Researcher: A binder at this site has to cover exposed hydrophobic side chains while accommodating the polar groups and arginines among them. The target is a carrier domain-containing protein from Actinomycetes, and the design is a 68-residue minibinder.

Target sequence: MEDQVRAAWAEVLGHDDFDDDTPFVEAGGHSLKATQVLMRLRRQLGVRLPNRLFFDHPTVRELAVAVERVAATSPRL

Starting binder: SSEEAKKIFFKILDEMREKAKKGNLKSLEDQIDELIEKVESIENLSEEDIEFAANTIEFIAFLLALHQ

Modeller: Every structure and outcome here is computed, with no measured affinity behind it. Binder helix 3 supplies most of the interface, including F52 against target L32, T35, Q36 and M39. From helix 2, binder Q31 rests on target H30 and hydrogen-bonds to S31.

Researcher: Is the binder mutant E48D with T56K favourable or unfavourable for binding?

Modeller: Strongly unfavourable, by prediction. Binder E48 forms a salt bridge with target R43, and binder T56 hydrogen-bonds to target T35 beside S31 and L32. The mutant cannot be placed reliably. Aspartate may fall short, or lysine may crowd the threonine's space.

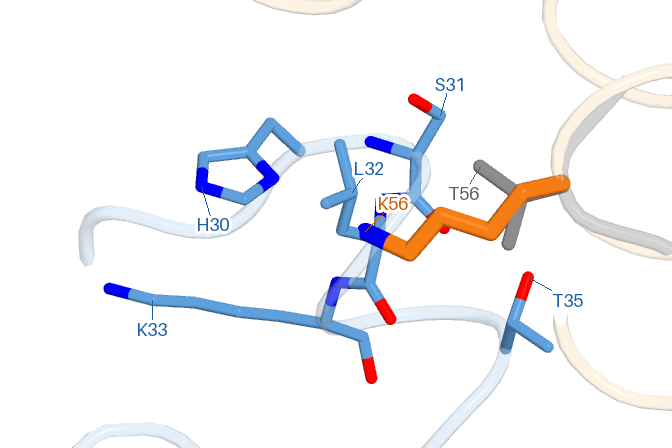
T56K overlaid on the earlier pose near target H30, S31, L32 and T35, with the old side chain gray, the new orange and target residues blue. In every panel, a dashed line is a polar contact in that particular model; only those that persist from model to model count as bonds in the text.

Researcher: Does Q31N with E48K strengthen, weaken or preserve binding?

Modeller: It weakens it greatly, by this estimate, leaving no dependable binding arrangement. Asparagine may be too short for glutamine's hydrogen bonds to target S31, while lysine brings positive charge toward target R43.

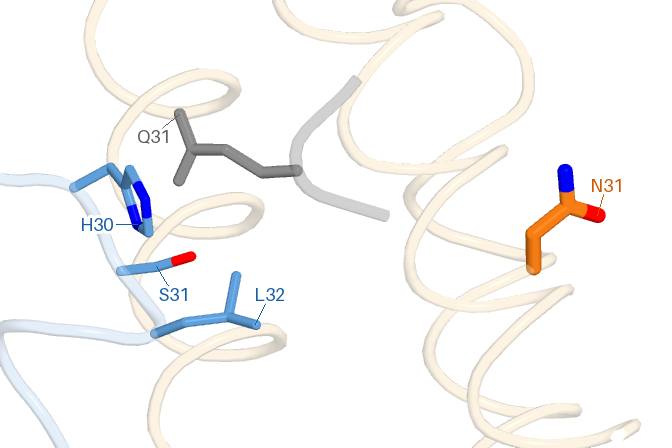
Q31N overlaid on the earlier pose near target H30, S31 and L32.

Researcher: Does Q31L with E34S hurt or help?

Modeller: It hurts predicted binding badly, and the binder's placement becomes uncertain. Leucine's side chain cannot hydrogen-bond to target S31, and serine probably covers less of target L32 than binder E34 does.

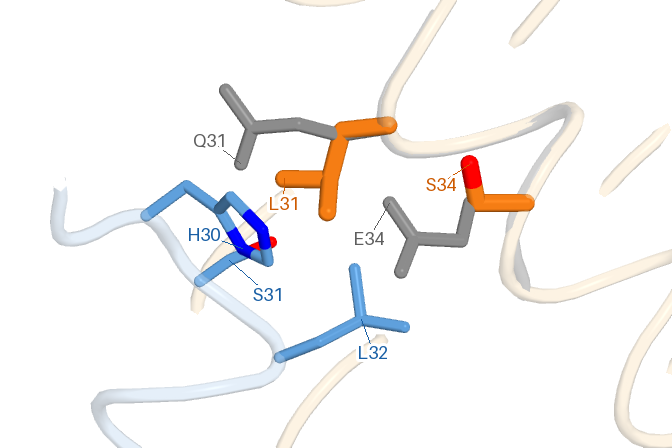
Q31L and E34S overlaid on the earlier pose near target H30, S31 and L32.

Researcher: Should I worry about F59L with F62Y?

Modeller: No, predicted binding is about the same, so the start remains the running best. Binder L59 keeps target A34, T35, N51 and F55 but loses S31, L38 and F54. Binder Y62 stays on target F55, adding R52 and a hydrogen bond to D56. The gains may offset the losses.

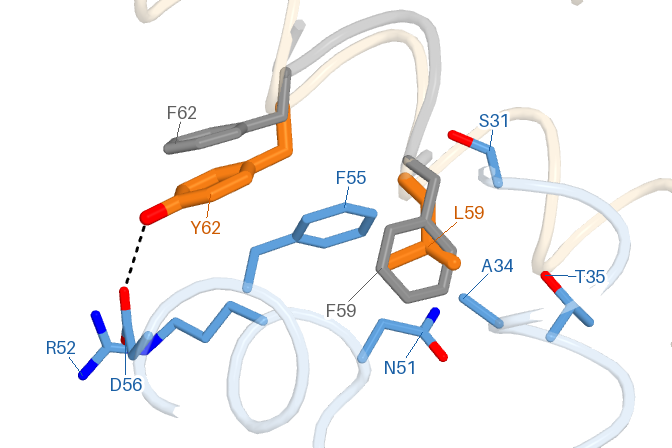
F59L and F62Y near target A34, T35, N51, R52, F55 and D56.

Researcher: Is F62L with L66A favourable or unfavourable?

Modeller: Favourable in the prediction, and this mutant becomes the running best. Binder L62 still packs against target F55, which binder L63 now joins. Binder A66 grazes that ring, whereas L66 has no steady contact. Smaller side chains may let the helix settle around it, though binder E48 leaves target M39 and binder E51 loses its salt bridge to target R42. Neither substitution can be credited alone.

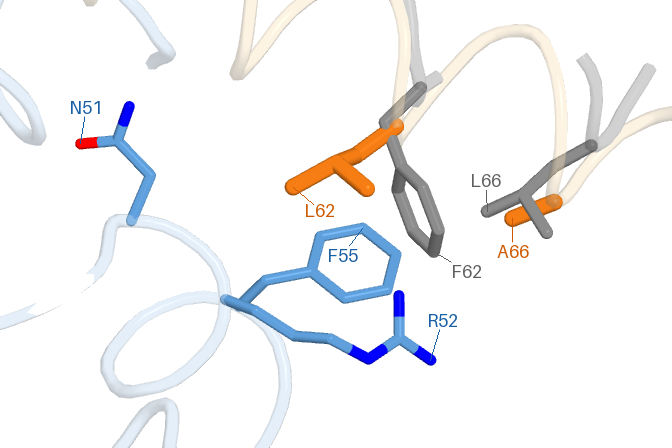
F62L and L66A near target N51, R52 and F55.

Researcher: What is your estimate for F52N with L62F?

Modeller: Much weaker predicted binding, with no trustworthy pose. Small, polar asparagine probably cannot replace the ring lying across target L32 and M39, although the return to phenylalanine at binder 62 may contribute too.

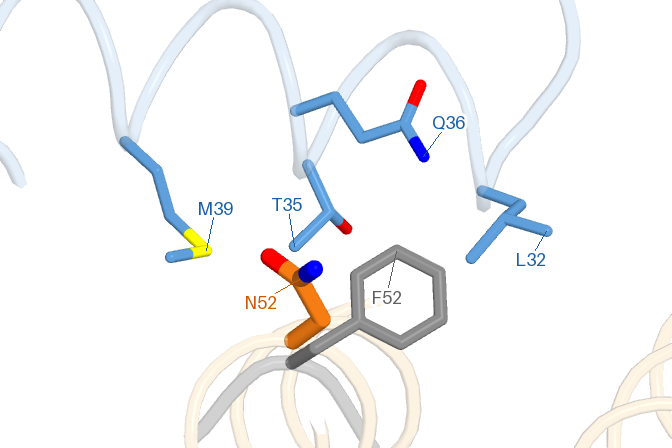
F52N near target L32, T35, Q36 and M39.

Researcher: Does F59K with A66V help or hurt?

Modeller: It is expected to hurt severely, and no clear docking emerges. Binder F59 lies against target S31, A34, N51 and F54, where lysine would plausibly bury an unpaired charge. Valine's effect near target F55 cannot be separated out.

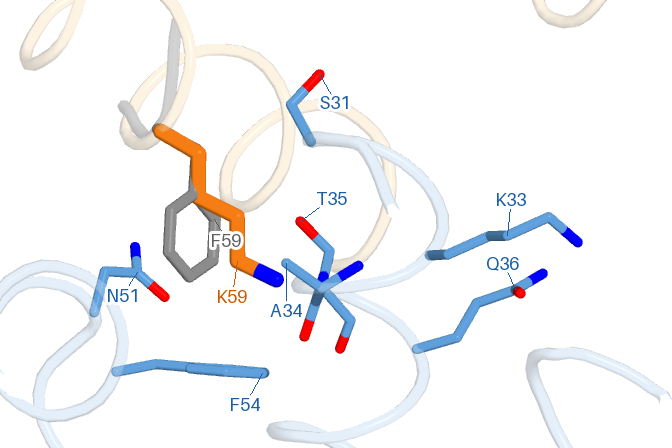
F59K overlaid on the earlier pose near target S31, A34, N51 and F54.

Researcher: Is F52Q with L63V cause for concern?

Modeller: Yes, binding is predicted to worsen sharply. Binder Q52 keeps target L32 and M39 but loses T35 and Q36, while binder V63 still meets target F55. Hydrogen bonds from binder N55 and T56 also drop out, suggesting a disturbance along the helix.

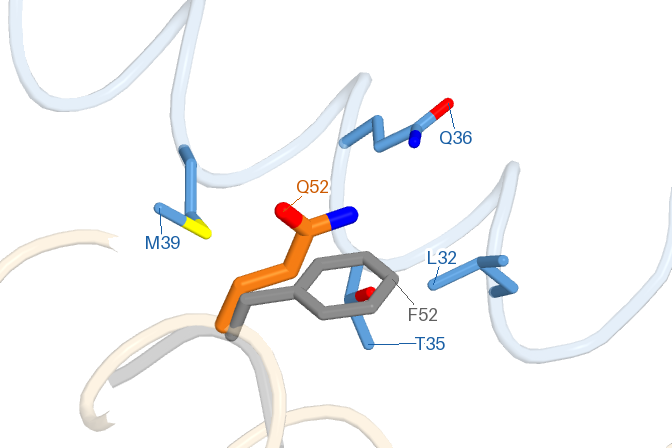
F52Q near target L32, T35, Q36 and M39.

Researcher: Would you call Q31L with F52R favourable or unfavourable?

Modeller: Highly unfavourable, as modelled, with the complex left unresolved. The pair removes the amide that bonds to target S31 and puts a charge by hydrophobic target L32 and M39. Either could be costly.

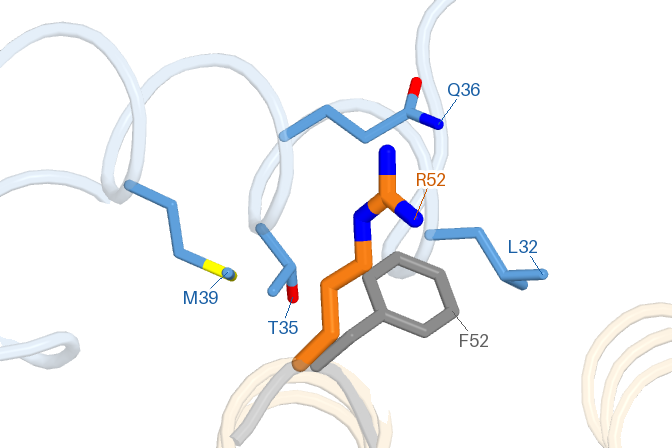
F52R overlaid on the earlier pose near target L32, T35, Q36 and M39.

Researcher: Does Q31A with L62V strengthen, weaken or preserve binding?

Modeller: It weakens it greatly, by this estimate, and the new contacts are uncertain. Alanine lacks glutamine's hydrogen-bonding group for target S31. Valine, shorter and less suited to helices than leucine, may fit target F55 poorly.

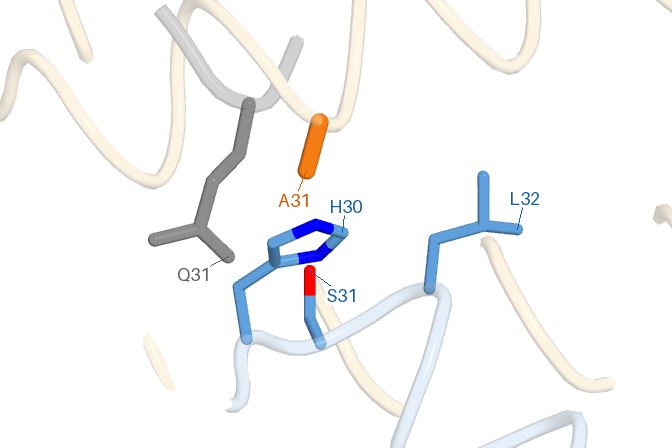
Q31A near target H30, S31 and L32.

Researcher: Do L62H and L63H together hurt or help?

Modeller: They hurt predicted binding substantially. Binder H62 stays on target F55, but binder H63 leaves it and only brushes target S31. Polar histidines probably cover that ring less well than leucines, and a restored salt bridge from binder E51 to target R42 does not compensate.

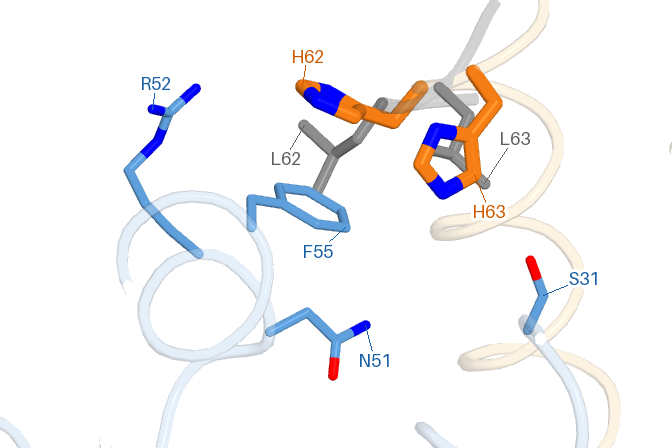
L62H and L63H near target S31, N51, R52 and F55.

Researcher: Should I worry about N55S with T56N?

Modeller: Yes, computed binding is far worse, without a credible pose. Binder N55 hydrogen-bonds to target R42 and N51, and binder T56 to target T35. Both replacements are polar, so reach or shape may be the trouble.

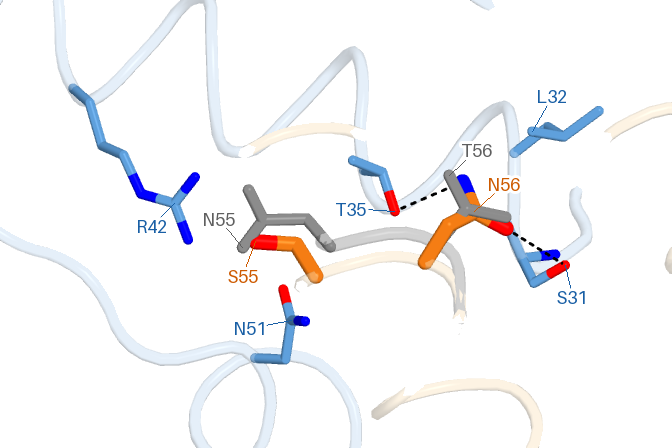
T56N and N55S near target S31, L32, T35, R42 and N51.

Researcher: Is Q31E with E48P favourable or unfavourable?

Modeller: Unfavourable, by prediction. Binder E31 keeps glutamine's contacts with target H30 and S31. Binder P48 gives up the salt bridge to target R43 and just grazes M39, while binder T56 loses its backbone hydrogen bond with target T35. Those losses, proline's rigidity or the new charge could be responsible.

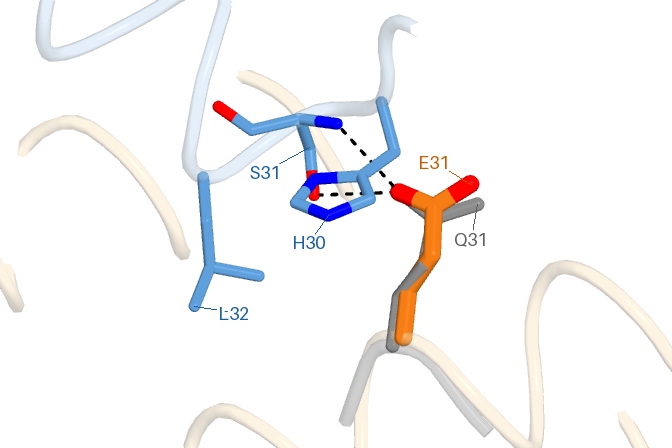
Q31E near target H30, S31 and L32.

Researcher: What is your estimate for E29L with N55G?

Modeller: Stronger predicted binding, making this the running best. Binder position 29 has no steady target contact before or after. Binder G55 trades asparagine's bonds to target R42 and N51 for a backbone hydrogen bond with N51. Binder E51 regains its salt bridge to target R42, and binder E48 returns to target M39. Removing the side chain may allow a closer approach, but E29L could also contribute indirectly.

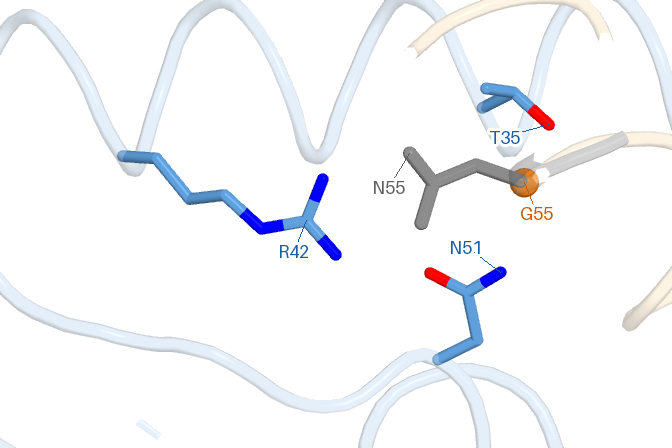
N55G near target T35, R42 and N51.

Researcher: Does Q31L with F59Q help or hurt?

Modeller: It hurts heavily in the prediction, and no reliable complex results. Leucine forfeits the hydrogen bonds to target S31, and glutamine may be too polar for the hollow lined by target A34, L38 and F54.

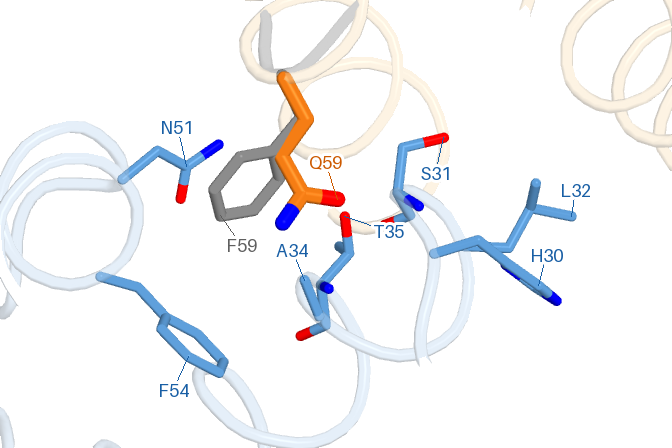
F59Q overlaid on the earlier pose near target S31, A34, T35, N51 and F54.

Researcher: Is F59L with L62M cause for concern?

Modeller: No, predicted binding hardly changes, and the running best stays. Binder M62 keeps leucine's contacts with target R52 and F55. Binder L59 retains only target N51, while binder I60 picks up target S31. The contacts do not readily explain why so much lost packing is tolerated.

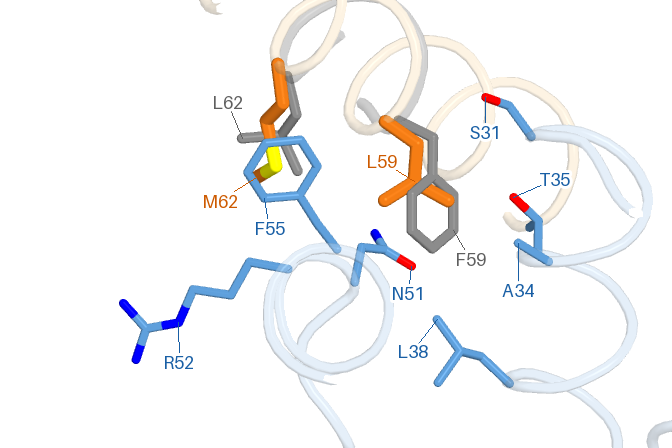
F59L and L62M near target S31, A34, L38, N51, R52 and F55.

Researcher: Is Q31L with L63I favourable or unfavourable?

Modeller: Very unfavourable, as computed. Binder L31 lies against target H30 and L32 but loses the hydrogen bonds to S31. Binder I63 only skims target S31 and F55. Either the missing bonds or the looser packing could account for it.

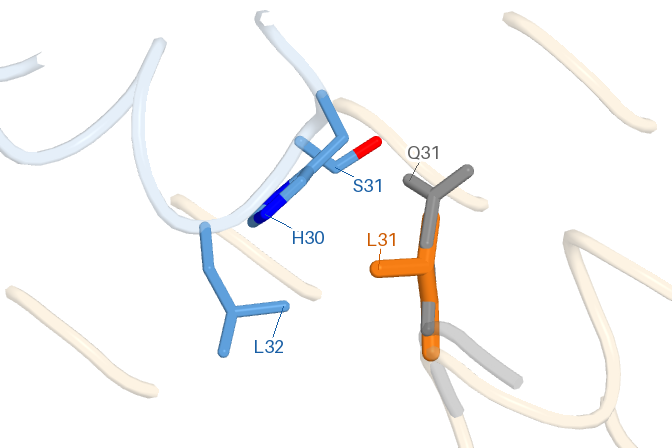
Q31L near target H30, S31 and L32.

Researcher: Which design is best overall?

Modeller: The one carrying E29L, N55G, F62L and L66A. Its predicted binding is far better than the start's, and its interface is modelled with confidence.

Final binder: SSEEAKKIFFKILDEMREKAKKGNLKSLLDQIDELIEKVESIENLSEEDIEFAAGTIEFIALLLAAHQ

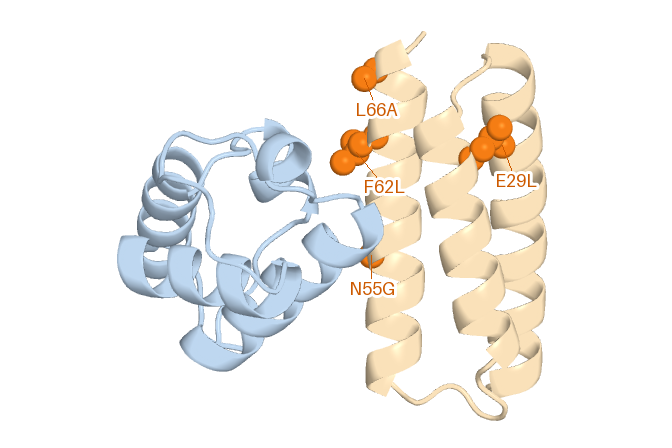
The final complex, with the target pale blue, the binder pale orange and the E29L, N55G, F62L and L66A changes as orange spheres.

Researcher: What does this target want from a binder?

Modeller: Because the substitutions come in pairs, preferences at single positions are inferences. The predictions favour binder Q31 for hydrogen bonds to target S31, binder F52 across target L32 and M39, and binder T56 against target T35. Glutamates at binder 48 and 51 suit the region around target M39, R42 and R43.

They also favour a hydrophobic residue at binder 59, either phenylalanine or leucine, and leucines at 62 and 63 around target F55, with methionine tolerated at 62. Small residues at binder 55 and 66 do well alongside their partner substitutions. They disfavour shortening binder Q31 or making it hydrophobic, putting polar or charged side chains at 52 or 59, enlarging T56, and replacing the leucine pair with histidines.